Scientist: The target is a DSBA oxidoreductase from Streptomyces.

Target sequence: MSDPSPVRAADTAVLDVWCELQCPDCRSALDDLRALRARYGDRLEVRLRHFPLEKHKHAFAAAQAAEEALEQGRGWAYVEAVLERVEELDRRGEAFLVEVARELGLDAEEFDTALIDGRHILIVDADQAEGKAIGVTGTPTYVVGGERLDGGKSQEGLRERIEEILDRLPRAGQRD

Starting minibinder: MAARLTPKQQKVYDIFMDEMREEAREYLKEYRARKGKKGKKGHKKYRKKLREEMREYNFQFLQWLRENF

Here is the predicted structure of the unmutated complex.
């Protein structure tokens, strides 16, 4: 899942991040993701791919919540707000998810319905299955330039590696 | 379950989802009308169970669709 843009450059690089909102390591990744977006601007699209871990009892509901927030136009704002307060998600579960939606000015009653009716299950399950098919076993896991990078145990050096990969990708309209 | 649905499968799944949404809406209407009559714990446990059952039912329906359509 990523915030849609009405226009994307044809040579925009994609960084896929398999992630889930109850994961403290995904919270730790936020600073690196912000730095990457700032450095590369419109040359980089960061896409969140859902990978709810079985051990985190609220992760699947949080993935559905993120999709509903995206549908209501505040996907990344929602993801960041929940991850910054991951301990509250642990403690409060779905009540916290609905509260964050209300704080962001989303339609909280529709949001609450979406957590139950399963409208986003297909999207979440598809992301998880795709992640498993390419070897994702933990979160966060990054895919960029055809390389898979495991961030689930340590974030050390990962941003620099991602930058190395991005800097080597060809740019459309240039041959150097 | 990762495979995209065919157009025929998607039409059937959309009908299924209309039913699931209506059931959730009716649950929440009754839930809000009865708020505070059940203890906080009993209410939270029931909601969790319902959500898990609806997810499992959705998963089984998708599997059936892929195997039979």
């Amino acid at each position: 899942m990523s915030d849609p843009s009405p226009v994307r450059a044809a040579d925009t690089a994609v960084l896929d991040v398999w992630c889930e909102l109850q994961c403290p390591d995904c919270r730790s990744a936020l600073d690196d993701l912000r730095a990457l977006r700032a450095r590369y601007g419109d040359r980089l699209e960061v896409r969140l791919r859902h990978f709810p871990l079985e051990k985190h009892k609220h992760a699947f509901a949080a993935a559905q919540a993120a999709e509903e927030a995206l549908e209501q136009g505040r996907g990344w704002a929602y993801v960041e707000a929940v991850l910054e307060r991951v301990e509250e998600l642990d403690r409060r579960g779905e009540a916290f998810l609905v509260e964050v939606a209300r704080e962001l000015g989303l339609d909280a009653e529709e949001f609450d319905t979406a957590l139950i009716d399963g409208r986003h299950i297909l999207i979440v399950d598809a992301d998880q299955a795709e992640g498993k098919a390419i070897g994702v076993t933990g979160t966060p896991t990054y895919v960029v330039g055809g390389e898979r990078l495991d961030g689930g145990k340590s974030q050390e050096g990962l941003r620099e590696r991602i930058e190395e990969i991005l800097d080597r990708l060809p740019r459309a309209g240039q041959r150097d | 379950m990762a495979a995209r649905l065919t157009p025929k499968q998607q039409k059937v799944y959309d009908i299924f989802m209309d039913e699931m949404r209506e059931e959730a809406r009716e649950y929440l209407k009754e839930y809000r009308a009865r708020k505070g009559k059940k203890g906080k714990k009993g209410h939270k446990k029931y909601r969790k169970k319902l959500r898990e059952e609806m997810r499992e039912y959705n998963f089984q329906f998708l599997q059936w669709l892929r195997e039979n359509f």

Every structure and binding effect here is a model's prediction, presumably reasonable but not measured.

What happens in the first trial, with M17A and A24E in the binder's first helix?

Colleague: The pair is predicted to diminish binding greatly, so the starting design remains the running best. Originally, Met17 rests against the target's Gly118 and Arg119, and Ala24 against its Asp117. The variant cannot be placed reliably. Shortening Met17 may leave a gap, and Glu24 may crowd and repel Asp117, but neither effect is isolated.

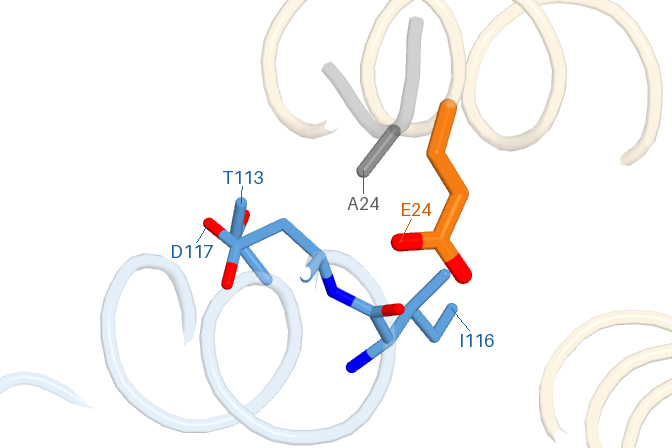
A24E, overlaid on the earlier pose near target Thr113, Ile116 and Asp117, with the old side chain gray, the new orange and target residues blue. Throughout, dashed lines are the polar contacts of just the one model drawn; the description keeps to bonds found in a majority of the models.

Scientist: What about M1S at the binder's N-terminus, with N58F in its second helix?

Colleague: Together they are predicted to boost binding, and both enter the running best. Position 1 has no lasting contact either way. Position 58 meets the target's Ile121 before and after, but a phenyl ring plausibly suits that hydrophobic side chain better than a polar amide does.

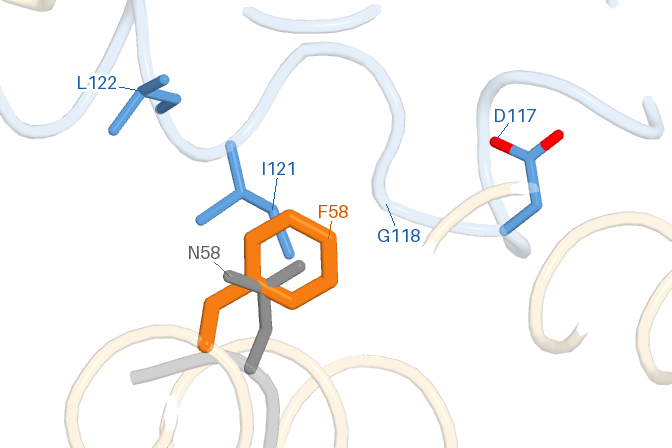
N58F with target Asp117, Gly118, Ile121 and Leu122.

Scientist: And M20R in the first helix, with R55V in the second?

Colleague: Predicted binding is essentially unchanged, and neither is kept. Met20 only grazes the target's Asp117, whereas Arg20 lies against it and hydrogen-bonds to the backbone of Ile116 and Asp117. Meanwhile, Val55 gives up Arg55's salt bridge to target Asp125 and most of its contact with Phe60 and Ile121. Gain and loss may cancel.

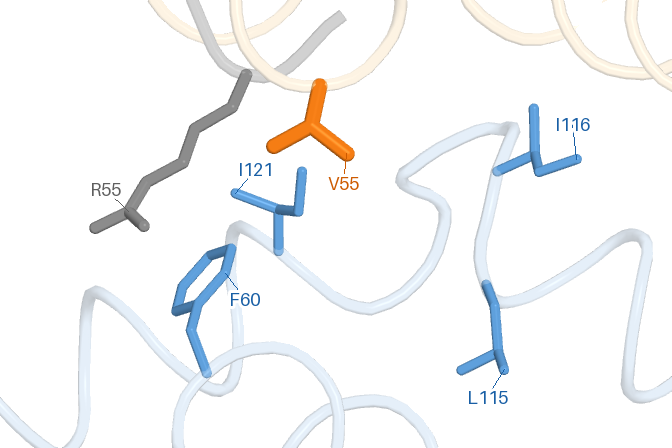
R55V, with the old binder overlaid on the new pose, near target Phe60, Leu115, Ile116 and Ile121.

Scientist: How do Y13Q and M20K, both in the first helix, fare?

Colleague: They are expected to diminish binding and are dropped. In the running best, Tyr13 covers the target's Leu122 and Met20 brushes its Asp117. The variant has no trustworthy pose, so its contacts are unknown. Losing an aromatic cover for leucine is one plausible cause, though Lys20 could contribute.

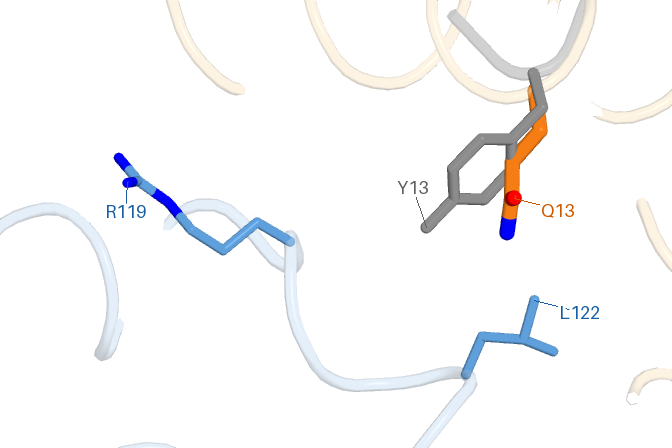
Y13Q beside target Arg119 and Leu122.

Scientist: What do F58Y and L62P do in the second helix?

Colleague: They are predicted to diminish binding, so the running best stands. Tyr58 keeps Phe58's contact with target Ile121 and also reaches Gly118 and Leu122, but Pro62 loses Leu62's hold on Leu122. Proline also lacks the backbone hydrogen that helices use for bonding, so it may distort this stretch.

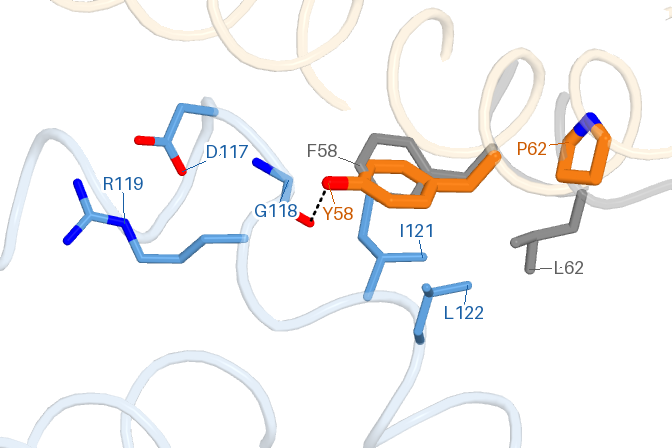
F58Y and L62P with target Asp117, Gly118, Arg119, Ile121 and Leu122.

Scientist: Staying in that helix, what about R51H with R55V?

Colleague: Modelled binding stays about level, and neither is adopted. Arg51's salt bridge to target Glu94 becomes a hydrogen bond from His51, which also touches the target's Ala61 and bonds to its Leu115 backbone. Val55 loses the bridge to target Asp125 but here stays against Phe60 and Ile121. The new contacts may offset the lost charge pairs.

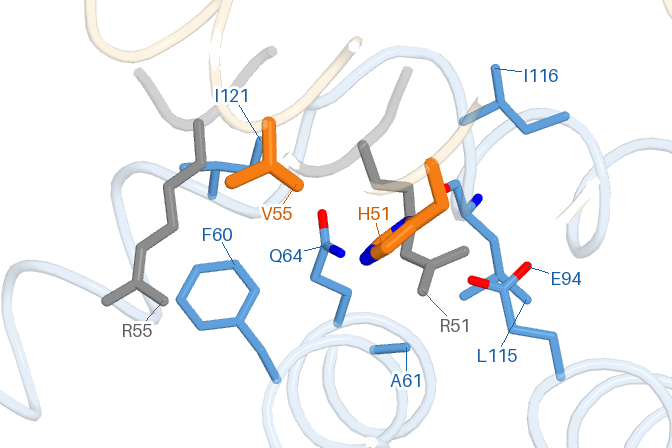
R51H and R55V near target Phe60, Ala61, Glu94, Leu115 and Ile121.

Scientist: What comes of pairing Y13Q with R21F in the first helix?

Colleague: That is predicted to diminish binding sharply, and both are discarded. Beforehand, Tyr13 meets target Leu122, while Arg21 forms a salt bridge with target Asp117, close to the like-charged Arg119. No dependable pose emerges afterward. The drop exceeds that of the earlier Y13Q trial, suggesting that phenylalanine suits this charged patch poorly, although it is not tested alone.

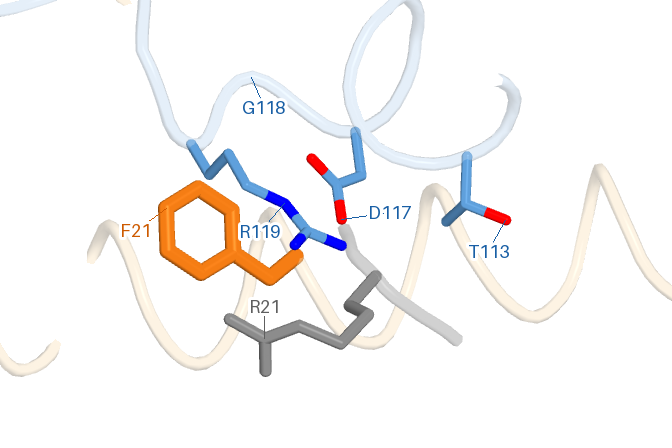
R21F among target Thr113, Asp117, Gly118 and Arg119.

Scientist: And I15A alone, in the same helix?

Colleague: It makes no appreciable difference to predicted binding, so Ile15 stays. Neither side chain steadily touches the target, which probably explains the tolerance. Binder Met20 settles against target Asp117, without evident benefit.

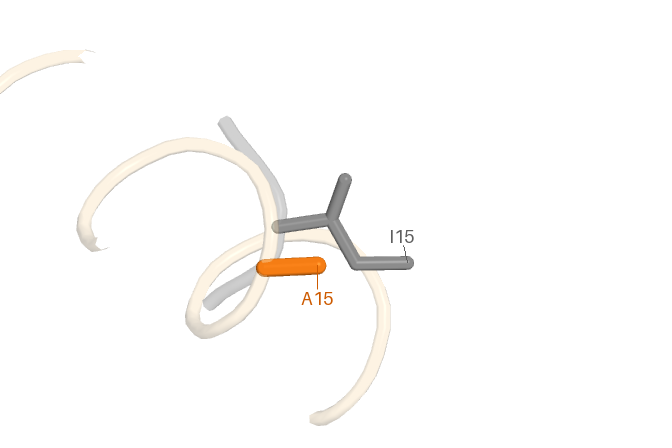
I15A, with no target residue near enough to draw.

Scientist: What does the single substitution R21Q do?

Colleague: Binding is expected to hold steady, and Arg21 is retained. Gln21 still leans on target Asp117, but loses both the salt bridge to it and the repulsion from target Arg119. Those may balance, and the bridge appears dispensable when a polar side chain remains.

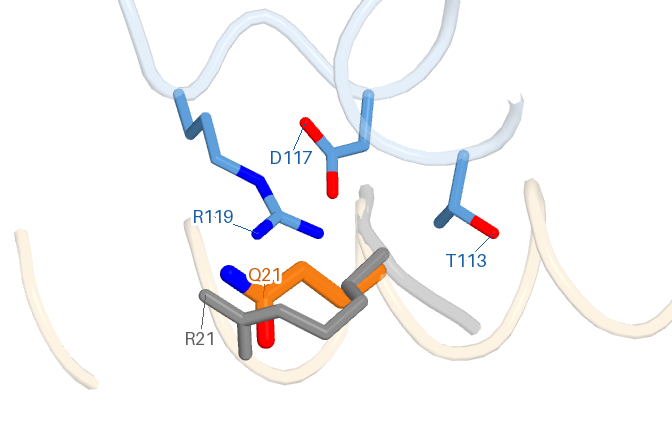
R21Q beside target Thr113, Asp117 and Arg119.

Scientist: How about R47Y and L62I in the second helix?

Colleague: The prediction is for similar binding, so neither carries forward. Arg47 bridges to the target's Glu94 and Asp112, while Tyr47 hydrogen-bonds to Asp112 and preserves the contact with Ile116. Ile62 meets target Leu122 as leucine does. Both replacements seem to do enough of the original job.

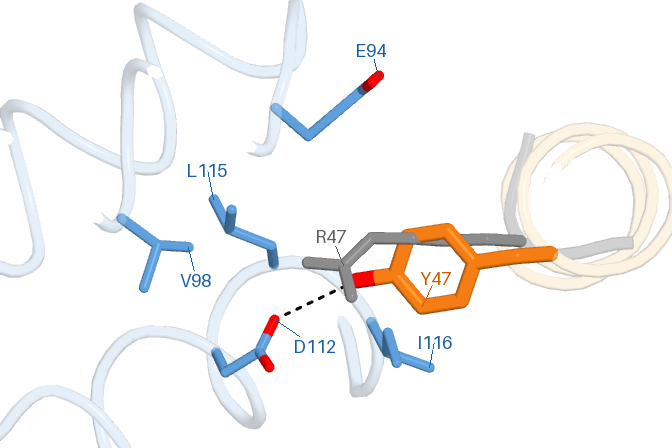
R47Y with target Glu94, Val98, Asp112, Leu115 and Ile116.

Scientist: What happens with F59Y, also in the second helix?

Colleague: This substitution is predicted to boost binding and joins the running best. Phe59 has no stable target contact, but Tyr59 lies against the target's Ile121 and hydrogen-bonds to its Asp125. The added hydroxyl probably anchors the ring where it can cover a hydrophobic surface. Elsewhere, binder Arg25 and Met54 gain contacts with target Thr113 and Ile116, respectively.

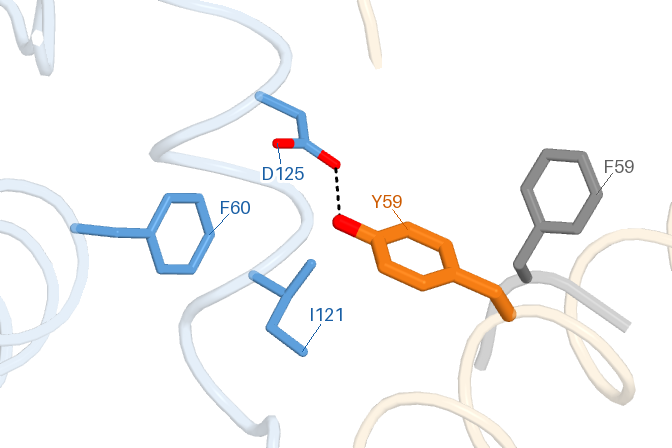
F59Y, with the old binder overlaid on the new pose, near target Phe60, Ile121 and Asp125.

Scientist: And L28A, in the first helix?

Colleague: It is predicted to diminish binding severely, so Leu28 stays. Leucine nestles among the target's Asp112, Thr113 and Ile116, and alanine holds none of them. Binder Arg25 also loses its contact with Thr113. Since this is a lone substitution, it suggests that leucine's nonpolar bulk helps seat this part of the helix.

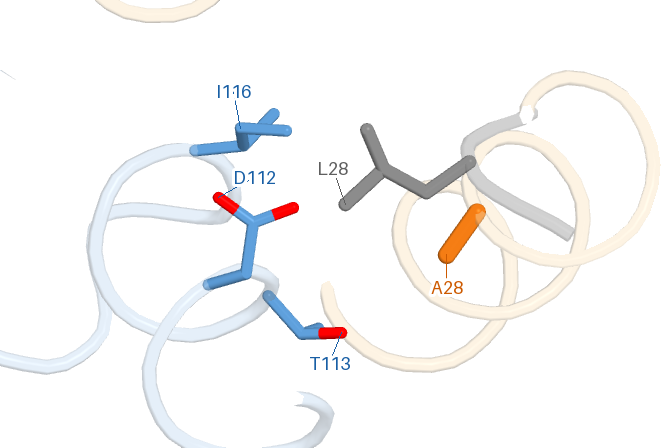
L28A facing target Asp112, Thr113 and Ile116.

Scientist: What about A3E, in the binder's N-terminal loop?

Colleague: Computed binding hardly moves, and the substitution is left out. Ala3 only skims the target's Leu122 and Ala126, and Glu3 finds no regular partner, so there seems to be little to lose here.

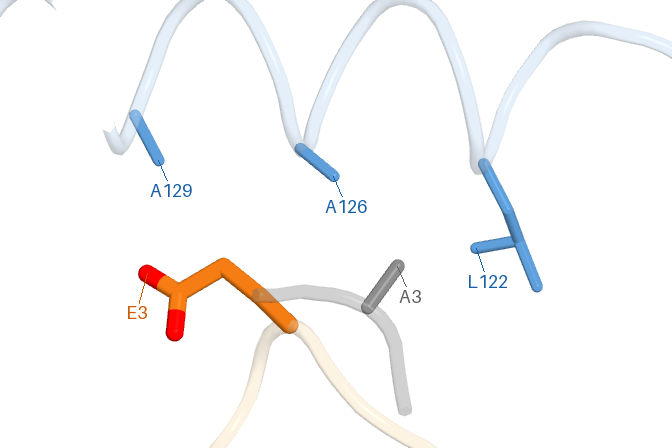
A3E near target Leu122, Ala126 and Ala129.

Scientist: How does M17A fare alongside F58W?

Colleague: The pair leaves predicted binding much the same and is not kept. Ala17 loses Met17's contacts with target Gly118 and Arg119. Trp58 takes over those very residues and hydrogen-bonds to the target's Asp117 backbone, leaving Phe58's partners, Ile121 and Leu122. Binder Tyr59 replaces Tyr13 against Leu122. The larger ring may be filling the space that methionine vacates.

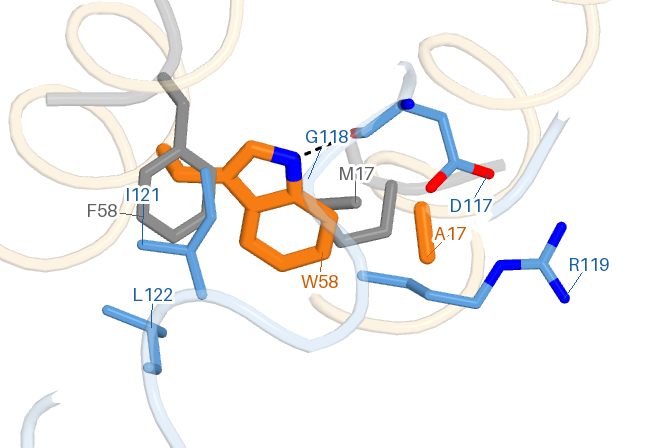
F58W and M17A with target Asp117, Gly118, Arg119, Ile121 and Leu122.

Scientist: What about R25K in the first helix and K48E in the second?

Colleague: They are predicted to boost binding, and both pass into the running best. Lys25 keeps Arg25's contact with target Thr113, shedding a salt bridge to Glu110 but also an unfavorable approach to Arg119. Lys48 has no steady partner, whereas Glu48 forms a salt bridge with the target's Lys57. Better charge matching at either site could be responsible.

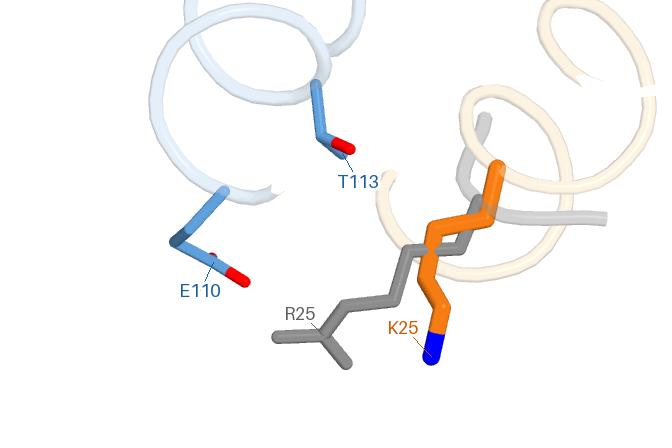
R25K beside target Glu110 and Thr113.

Scientist: And K25V together with F58Q?

Colleague: These are expected to diminish binding, so both are set aside. Val25 scarcely reaches target Thr113, which Lys25 rests against. Gln58 leaves the target's Ile121 and Leu122 for Gly118, hydrogen-bonding to its backbone, and binder Met20 slips off target Asp117. The new bond may not repay the lost hydrophobic contact, though either substitution could account for the decline.

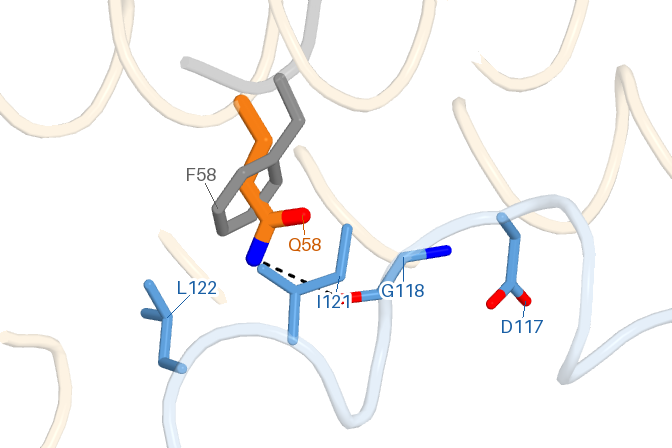
F58Q with target Asp117, Gly118, Ile121 and Leu122.

Scientist: Which design is best overall?

Colleague: The one carrying M1S, R25K, K48E, N58F and F59Y. It is predicted to bind far better than the starting design, with a confidently modelled interface.

Final sequence: SAARLTPKQQKVYDIFMDEMREEAKEYLKEYRARKGKKGKKGHKKYREKLREEMREYFYQFLQWLRENF

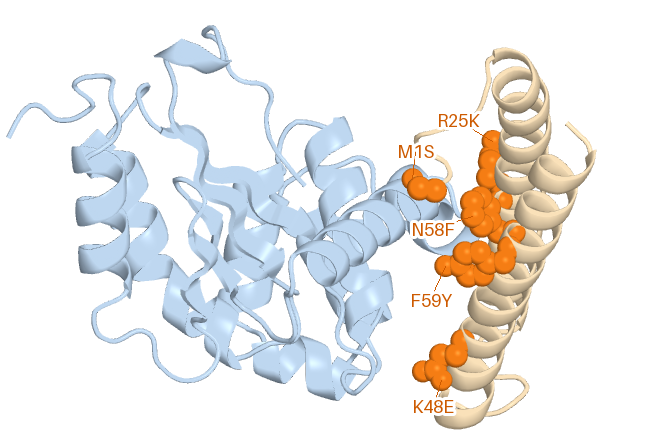
The whole final complex, with the target pale blue, the binder pale orange and side chains that differ from the start as orange spheres.

Scientist: So what does this target want from a binder?

Colleague: The predictions favor nonpolar cover for the target's Ile116, Ile121 and Leu122. Binder Leu28 has the clearest support, surrounding Ile116 along with Ala24, Leu50 and Met54. Ile121 and Leu122 appear to suit an aromatic ring at binder position 58, backed by Tyr13 and a leucine or isoleucine at 62. At 59, tyrosine is favored, combining contact with Ile121 and a hydrogen bond to target Asp125.

Around that core, the favored design matches charges: binder Arg32, Arg47 and Arg51 face the acidic patch of target Glu94 and Asp112, and binder Glu48 faces target Lys57. Lys25 on the binder reaches target Thr113 while staying clear of Arg119. Several salt bridges seem replaceable by other polar contacts.

The predictions argue most directly against trimming Leu28 to alanine. From paired substitutions, and so less certainly, they also discourage glutamine at 13 or 58, phenylalanine at 21, glutamate at 24, proline at 62, and shortening Met17 without another side chain to take its place.